Substitutions in a minibinder against UPF0102 protein GX406_07690

The target is UPF0102 protein GX406_07690 from Microbacteriaceae.

Target sequence: MDGFSQCAGNPRCRLSSGELGQAGEQLAADHLASQGFRILARNWRSSRGEIDIVAASGQTVVFAEVKTRRSLRAGIPLEAITVAKLARIRHLAAEWLAATGTHSEEIRVDVYAIVHEHPTTRLQHIQAVG

Starting binder sequence: MRRRVYEYQESPNTRVRVEVEADDEGNLTKLTLRRSASPDEDGERGRTDEEIIVGNREAAEAVLRENGIDPEILEEFR

The predicted pose of the binder on its target:
Amino acid sequence: MDGFSQCAGNPRCRLSSGELGQAGEQLAADHLASQGFRILARNWRSSRGEIDIVAASGQTVVFAEVKTRRSLRAGIPLEAITVAKLARIRHLAAEWLAATGTHSEEIRVDVYAIVHEHPTTRLQHIQAVG
Amino acid sequence: MRRRVYEYQESPNTRVRVEVEADDEGNLTKLTLRRSASPDEDGERGRTDEEIIVGNREAAEAVLRENGIDPEILEEFR
């Protein structure tokens, strides 16, 4: 119960947008770690954008996009990623690999969709969206 | 701290895990429900995990009922 727990039991206590995003990202990082991945970077920035989480296990490097919201809009899938967004993440991944000198046999783009509607947190992890 | 894990195969491709944490007095402090599904033969591509995390007993009972799990598993906790 990390960053979300400071408001436990109090419906009038709300995380700021920054606090919500940070708590969601930490939850995603914890989830990756529970899967055996080592976190290599968080919030890595270049002139072209930002990668939320970079993690590795064995010969695989995962580039994870994390989206955290206060509630679901009716009927909108949380896990959806557009072709354009995927291409952008892949370009950022290539930049990160070049900048760090990292060699890997497999790269993977994953998506975390997190909804925090006090007192409940829901996480959906979609592996290998591209 | 007390911790109990309940895990079962819900279907050929779906595994459910419920983890309950409680303090030394037996008060429930956290329930995590995780559903892992793999829709293909490779077992990695397209795999999804869903987690629901709650921090009190009332929400834990609601989550269990919403997911078709008998809240009787919480009887040893407060």

All structures and outcomes here come from computational predictions of the binding interface, not from measurements.

1. Problem: Is the binder's Glu44→Ile mutant predicted to bind the target more strongly than the starting design? Solution: No, it appears comparable. Glu44 lies in a loop near the target's Glu106, which carries the same charge. Isoleucine removes that pairing but finds no lasting contact, so any repulsion probably costs little. The starting design remains the running best.

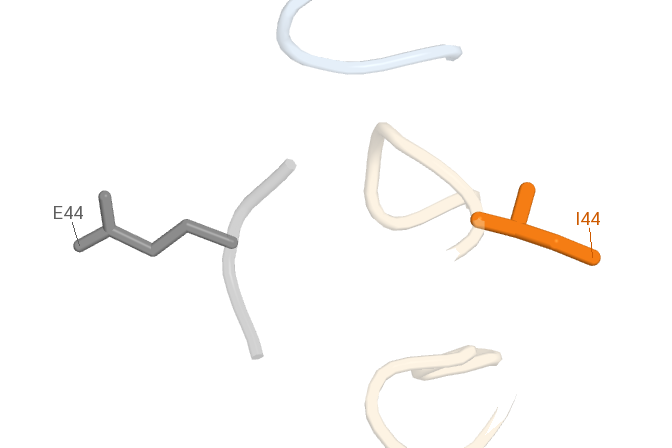
Glu44→Ile, with the old binder laid onto the new pose and the old side chain gray, the new one orange; target residues, blue in the close-ups, are too distant to appear here. Throughout, dashed lines are the polar contacts of just the one model drawn; the text goes by what most predictions agree on, which may be fewer bonds.

2. Problem: Is the predicted effect of Gly46→His on affinity enhancing, neutral or detrimental? Solution: Enhancing. This loop glycine only grazes the target's Gln127. Histidine rests against the target's Ile126 and hydrogen-bonds to the backbone of Gln127 and Ala128. Its ring offers both a flat surface and polar nitrogens, which probably suits this mix of hydrocarbon and available backbone. The mutant becomes the running best.

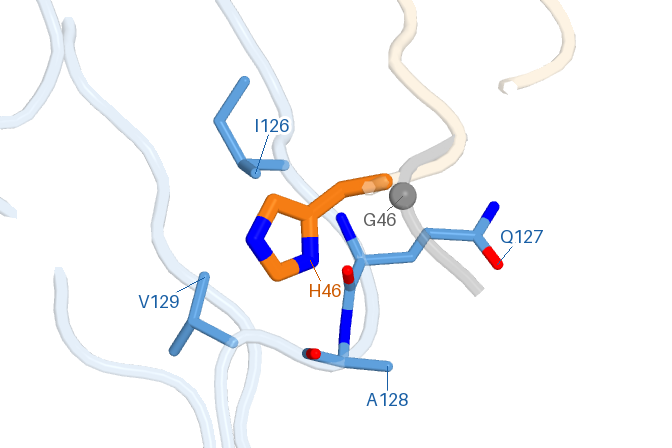
Gly46→His, with target residues Ile126, Gln127, Ala128 and Val129.

3. Problem: Following Asp49→Trp, how does predicted binding compare with the running best? Solution: It is worse. Asp49, in the binder's fourth strand, touches and hydrogen-bonds to the target's helical His31, while its backbone pairs with His125. Tryptophan preserves these interactions, but the binder's Ile53 loses contact with the target's Leu27. The large ring may disturb the fit farther along the strand. Asp49 stays.

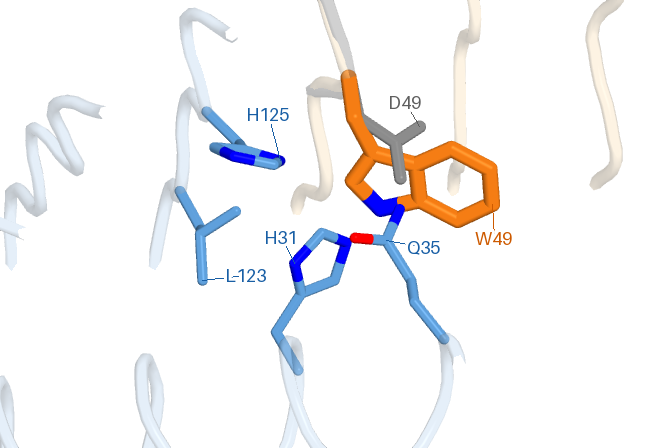
Asp49→Trp, with target residues His31, Gln35, Leu123 and His125.

4. Problem: Would you expect Arg34→Asn to destabilise the complex? Solution: No, stability likely stays the same. In the running best, Arg34 on the binder's third strand only skims the target's His31, Ser34 and Gln35. The shorter, neutral asparagine makes no persistent contact, suggesting that the arginine contributes little. The substitution is not kept.

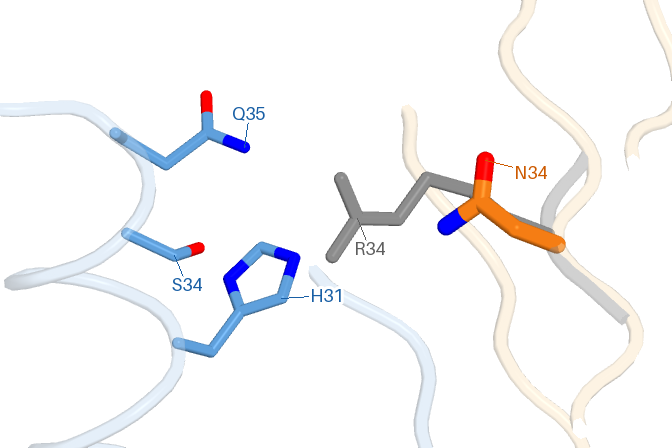
Arg34→Asn, with target residues His31, Ser34 and Gln35.

5. Problem: Is the Ala59→Gln mutant predicted to bind more strongly? Solution: No, it appears to bind more weakly. Position 59 lies in the binder's first helix, and both alanine and the longer, polar glutamine make only glancing contact with the target's Pro119 and Thr120. The contacts do not explain the loss. Ala59 stays.

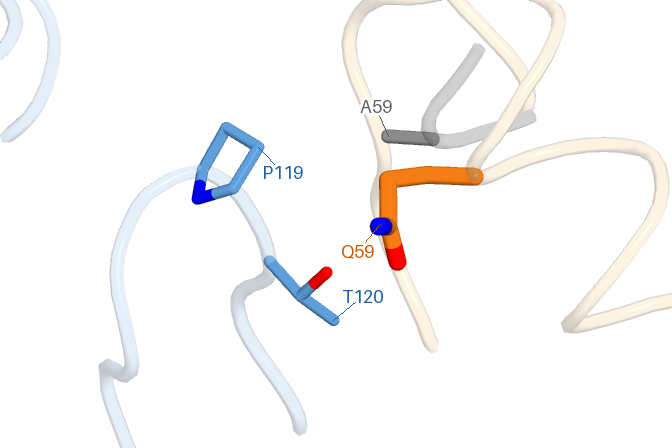
Ala59→Gln, with target residues Pro119 and Thr120.

6. Problem: Classify the predicted effect of Ile52→Met on affinity: enhancing, neutral or detrimental? Solution: Neutral. Ile52, in the fourth strand, leans on the target's Arg122. The more flexible methionine lies against the target's Thr120 instead, and the binder's Ala59 gains contact with the target's Pro119. One nonpolar arrangement seems to replace another of similar value. The running best is unchanged.

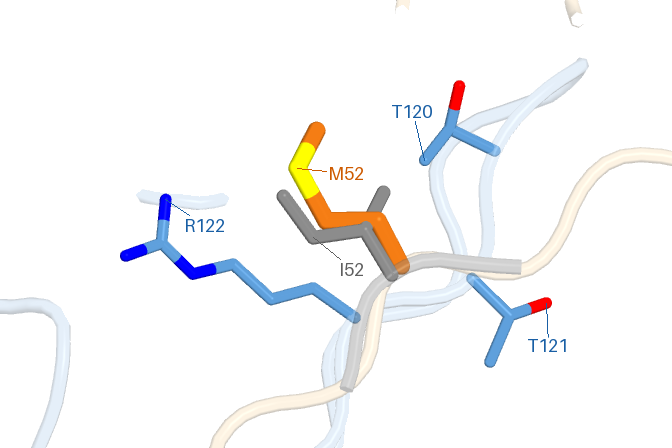
Ile52→Met, with target residues Thr120, Thr121 and Arg122.

7. Problem: How is the Asp49→Gly mutant predicted to bind, relative to the running best? Solution: It binds worse in the model. Glycine keeps the backbone pairing with the target's His125 but has no side chain to engage His31. The binder's Arg45, Arg47 and Thr48 pick up contacts, while His46 loses its hold on the target's Ile126, Gln127 and Ala128. Glycine's flexibility may loosen the strand and the loop before it. Asp49 is retained.

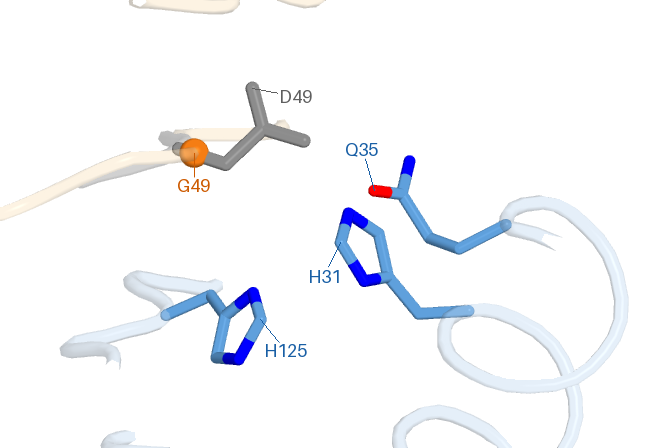
Asp49→Gly, with target residues His31, Gln35 and His125.

8. Problem: Would you expect Glu51→Ile to destabilise the complex? Solution: No, the complex is likely stabilised, and by a large margin. Both residues sit against the target's Leu123 and pair with its backbone. The binder even loses contacts, from Glu50 to the target's Gln124 and from Ile53 to Leu27, so the contacts alone do not explain the gain. Plausibly, a nonpolar, β-branched residue favors the strand and avoids burying a charge beside leucine. Ile51 joins His46 in the running best.

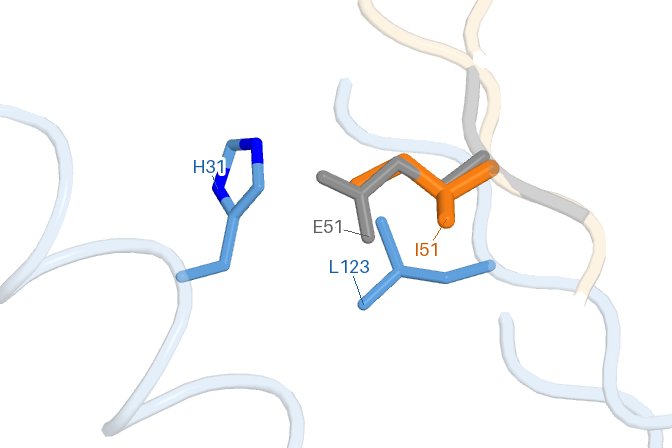
Glu51→Ile, with target residues His31 and Leu123.

9. Problem: Is the Val54→Ser mutant predicted to bind more strongly? Solution: No, it appears to bind far more weakly. Val54 ends the fourth strand, resting on the target's Thr120. Serine gives up that contact and forms a backbone hydrogen bond with the target's Pro119 as the binder shifts. The binder's Arg45 and His46 find new contacts, but His46 loses its earlier hold on the target's Ile126 through Ala128. A small polar residue may anchor this end poorly. Val54 stays.

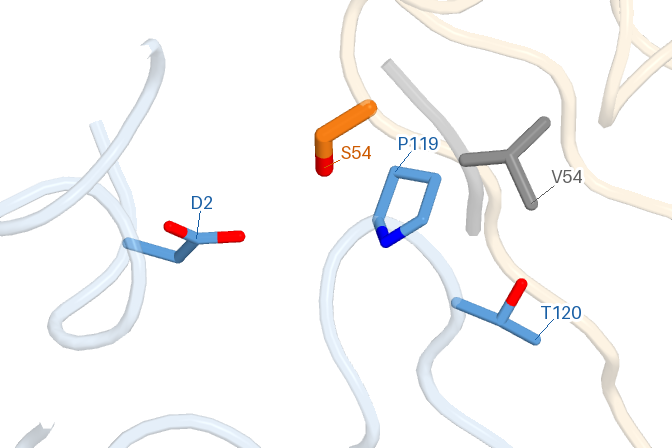
Val54→Ser, with target residues Asp2, Pro119 and Thr120.

10. Problem: Is Ile52→Glu predicted to be enhancing, neutral or detrimental for affinity? Solution: Strongly detrimental. Ile52 lies against the target's Arg122, but glutamate forms no salt bridge there. The binder moves, and Glu52 engages the target's His31 and Leu123 instead. The binder's Thr48 now pairs with the target's Gln127 in place of Arg47, and His46 loses its hydrogen bonds. The strand seems to slip out of register, suggesting that a nonpolar residue helps hold it in place. Ile52 stays.

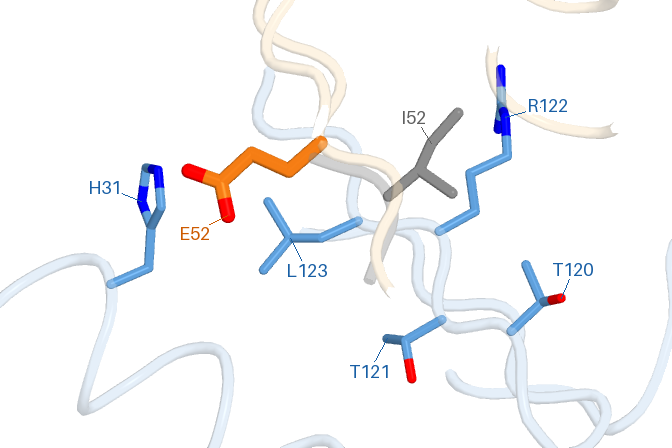
Ile52→Glu, with target residues His31, Thr120, Thr121, Arg122 and Leu123.

11. Problem: Following Asp49→Tyr/Ile51→Phe, how does predicted binding compare with the running best? Solution: It is far worse. Tyr49 lies against the target's His31, His125 and Gln127 but lacks aspartate's hydrogen bond to His31. Phe51 meets the target's Leu123 as isoleucine does, and both positions keep their backbone pairing. Two rings on the same face of the strand may crowd each other, though neither substitution can be blamed individually. Both are discarded.

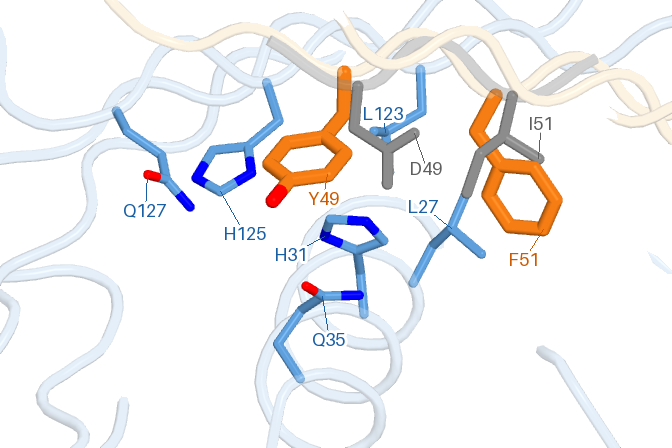
Asp49→Tyr/Ile51→Phe, with target residues Leu27, His31, Gln35, Leu123, His125 and Gln127.

12. Problem: Would you expect Glu66→Ala to destabilise the complex? Solution: Yes, the complex is likely destabilised. Glu66 reaches from the binder's first helix to form a salt bridge with the target's Arg122. Alanine is short and uncharged and makes no lasting contact, so the missing charge pair is the probable cause. Glu66 stays.

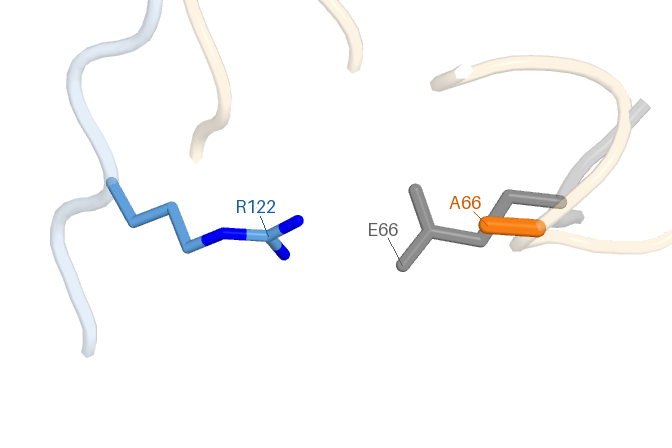
Glu66→Ala, with target residue Arg122.

13. Problem: Is the Arg47→Gln mutant predicted to bind more strongly? Solution: No, it appears to bind more weakly. At this loop position, both residues lie against the target's Gln127 and hydrogen-bond with it backbone to backbone. Arginine's length or positive charge may matter, but the contacts reveal no reason. Arg47 stays.

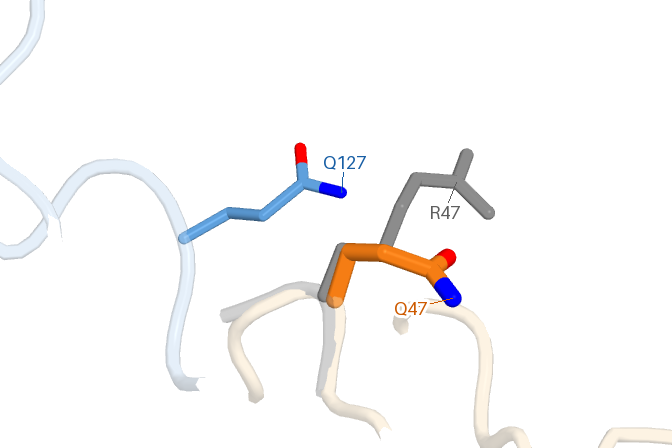
Arg47→Gln, with target residue Gln127.

14. Problem: Classify the predicted effect of Glu50→Val/Ala59→Ile on affinity: enhancing, neutral or detrimental? Solution: Detrimental. Glu50, in the fourth strand, only brushes the target's Leu123 and Gln124, whereas Val50 touches Leu123 and pairs with its backbone. Ile59 presses on the target's Pro119, which alanine merely grazes. The binder shifts, and Arg45 replaces His46 against the target's Ile126 and Ala128. The new nonpolar contacts may come at the price of a poorer alignment, though the two substitutions cannot be separated. Neither is kept.

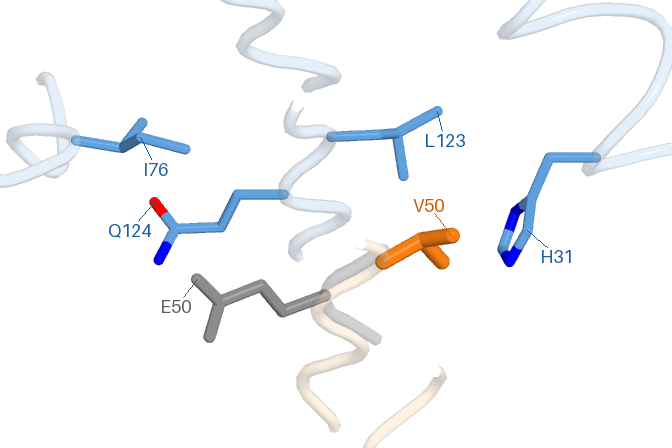
Glu50→Val, with target residues His31, Ile76, Leu123 and Gln124.

15. Problem: Following Asp49→Glu/Ile53→Trp, how does predicted binding compare with the running best? Solution: It is better. Glu49 keeps the hydrogen bonds to the target's His31 and His125, though it packs less against His31. Ile53 offers only backbone pairing with the target's Thr121; tryptophan keeps this and spreads over Leu27, Thr121 and Leu123. The binder's Glu50 regains the target's Gln124 and Gly55 pairs with Pro119, while Ile51 loses its side-chain contact with Leu123. Covering the leucines with a broad ring is a plausible benefit, but the credit belongs to the pair. Both enter the running best.

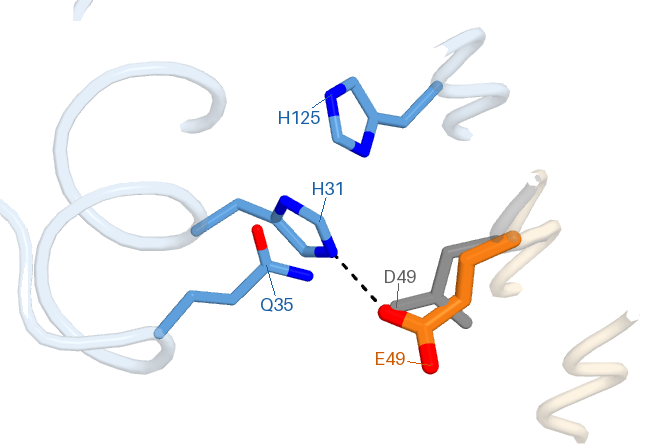
Asp49→Glu, with target residues His31, Gln35 and His125.

16. Problem: Would you expect Glu49→Tyr/Val54→Ala to destabilise the complex? Solution: No, stability likely stays the same. Tyr49 trades the hydrogen bond to the target's His31 for one to Gln35 and lies against His31, Gln35 and His125. Ala54 has only a light touch on the target's Thr120, where valine rests firmly. The binder's Ile51 recovers the target's Leu123, while Glu50 loses Gln124. Gains and losses may cancel, and a ring at position 49 seems tolerable in this setting. Neither substitution is kept.

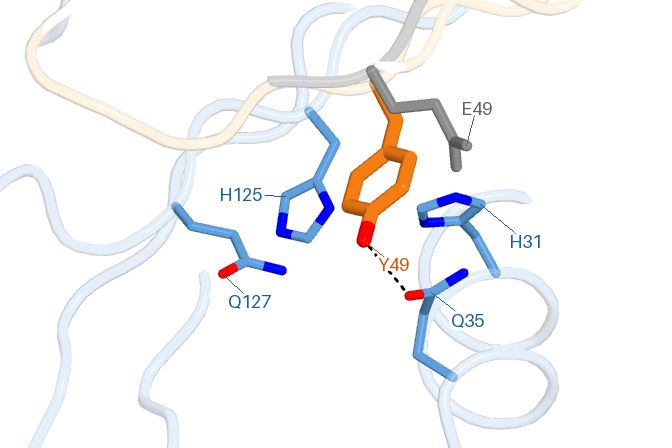
Glu49→Tyr, with target residues His31, Gln35, His125 and Gln127.

The best design overall comes from mutant 15. It carries Gly46→His/Asp49→Glu/Glu51→Ile/Ile53→Trp and is predicted to bind far better than the starting design.

Final binder sequence: MRRRVYEYQESPNTRVRVEVEADDEGNLTKLTLRRSASPDEDGERHRTEEIIWVGNREAAEAVLRENGIDPEILEEFR

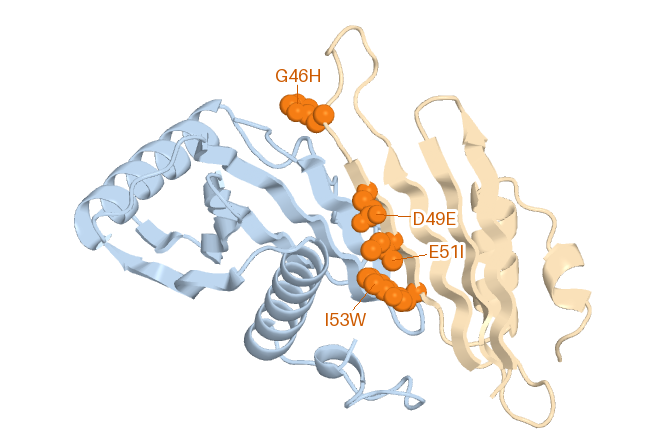
The final complex, with the target pale blue, the binder pale orange and the side chains that differ from the start as orange spheres.

For this target, the predictions favor a binder strand paired with the stretch from Pro119 to Gln127, held by backbone hydrogen bonds from binder residues 47, 49, 51, 53 and 55. In the loop before the strand, they favor histidine at 46, against the target's Ile126 and Val129 and bonded to the nearby backbone, and arginine at 47. Position 49 does well with an acidic residue that hydrogen-bonds to the target's His31. Beyond it, the preference is nonpolar: isoleucine at 51 opposite the target's Leu123, isoleucine or methionine at 52, tryptophan at 53 over Leu27 and Leu123 (tested only alongside Glu49), and valine at 54 on Thr120. From the binder's helix, Glu66 supplies a negative charge for the target's Arg122.

The predictions disfavor glutamate at binder positions 51 and 52, serine at 54, glycine or tryptophan at 49, glutamine at 47 or 59, and the pairs Tyr49/Phe51 and Val50/Ile59. Above all, they favor keeping the strand aligned, since every mutant that shifts the binder is predicted to bind more weakly despite its new contacts.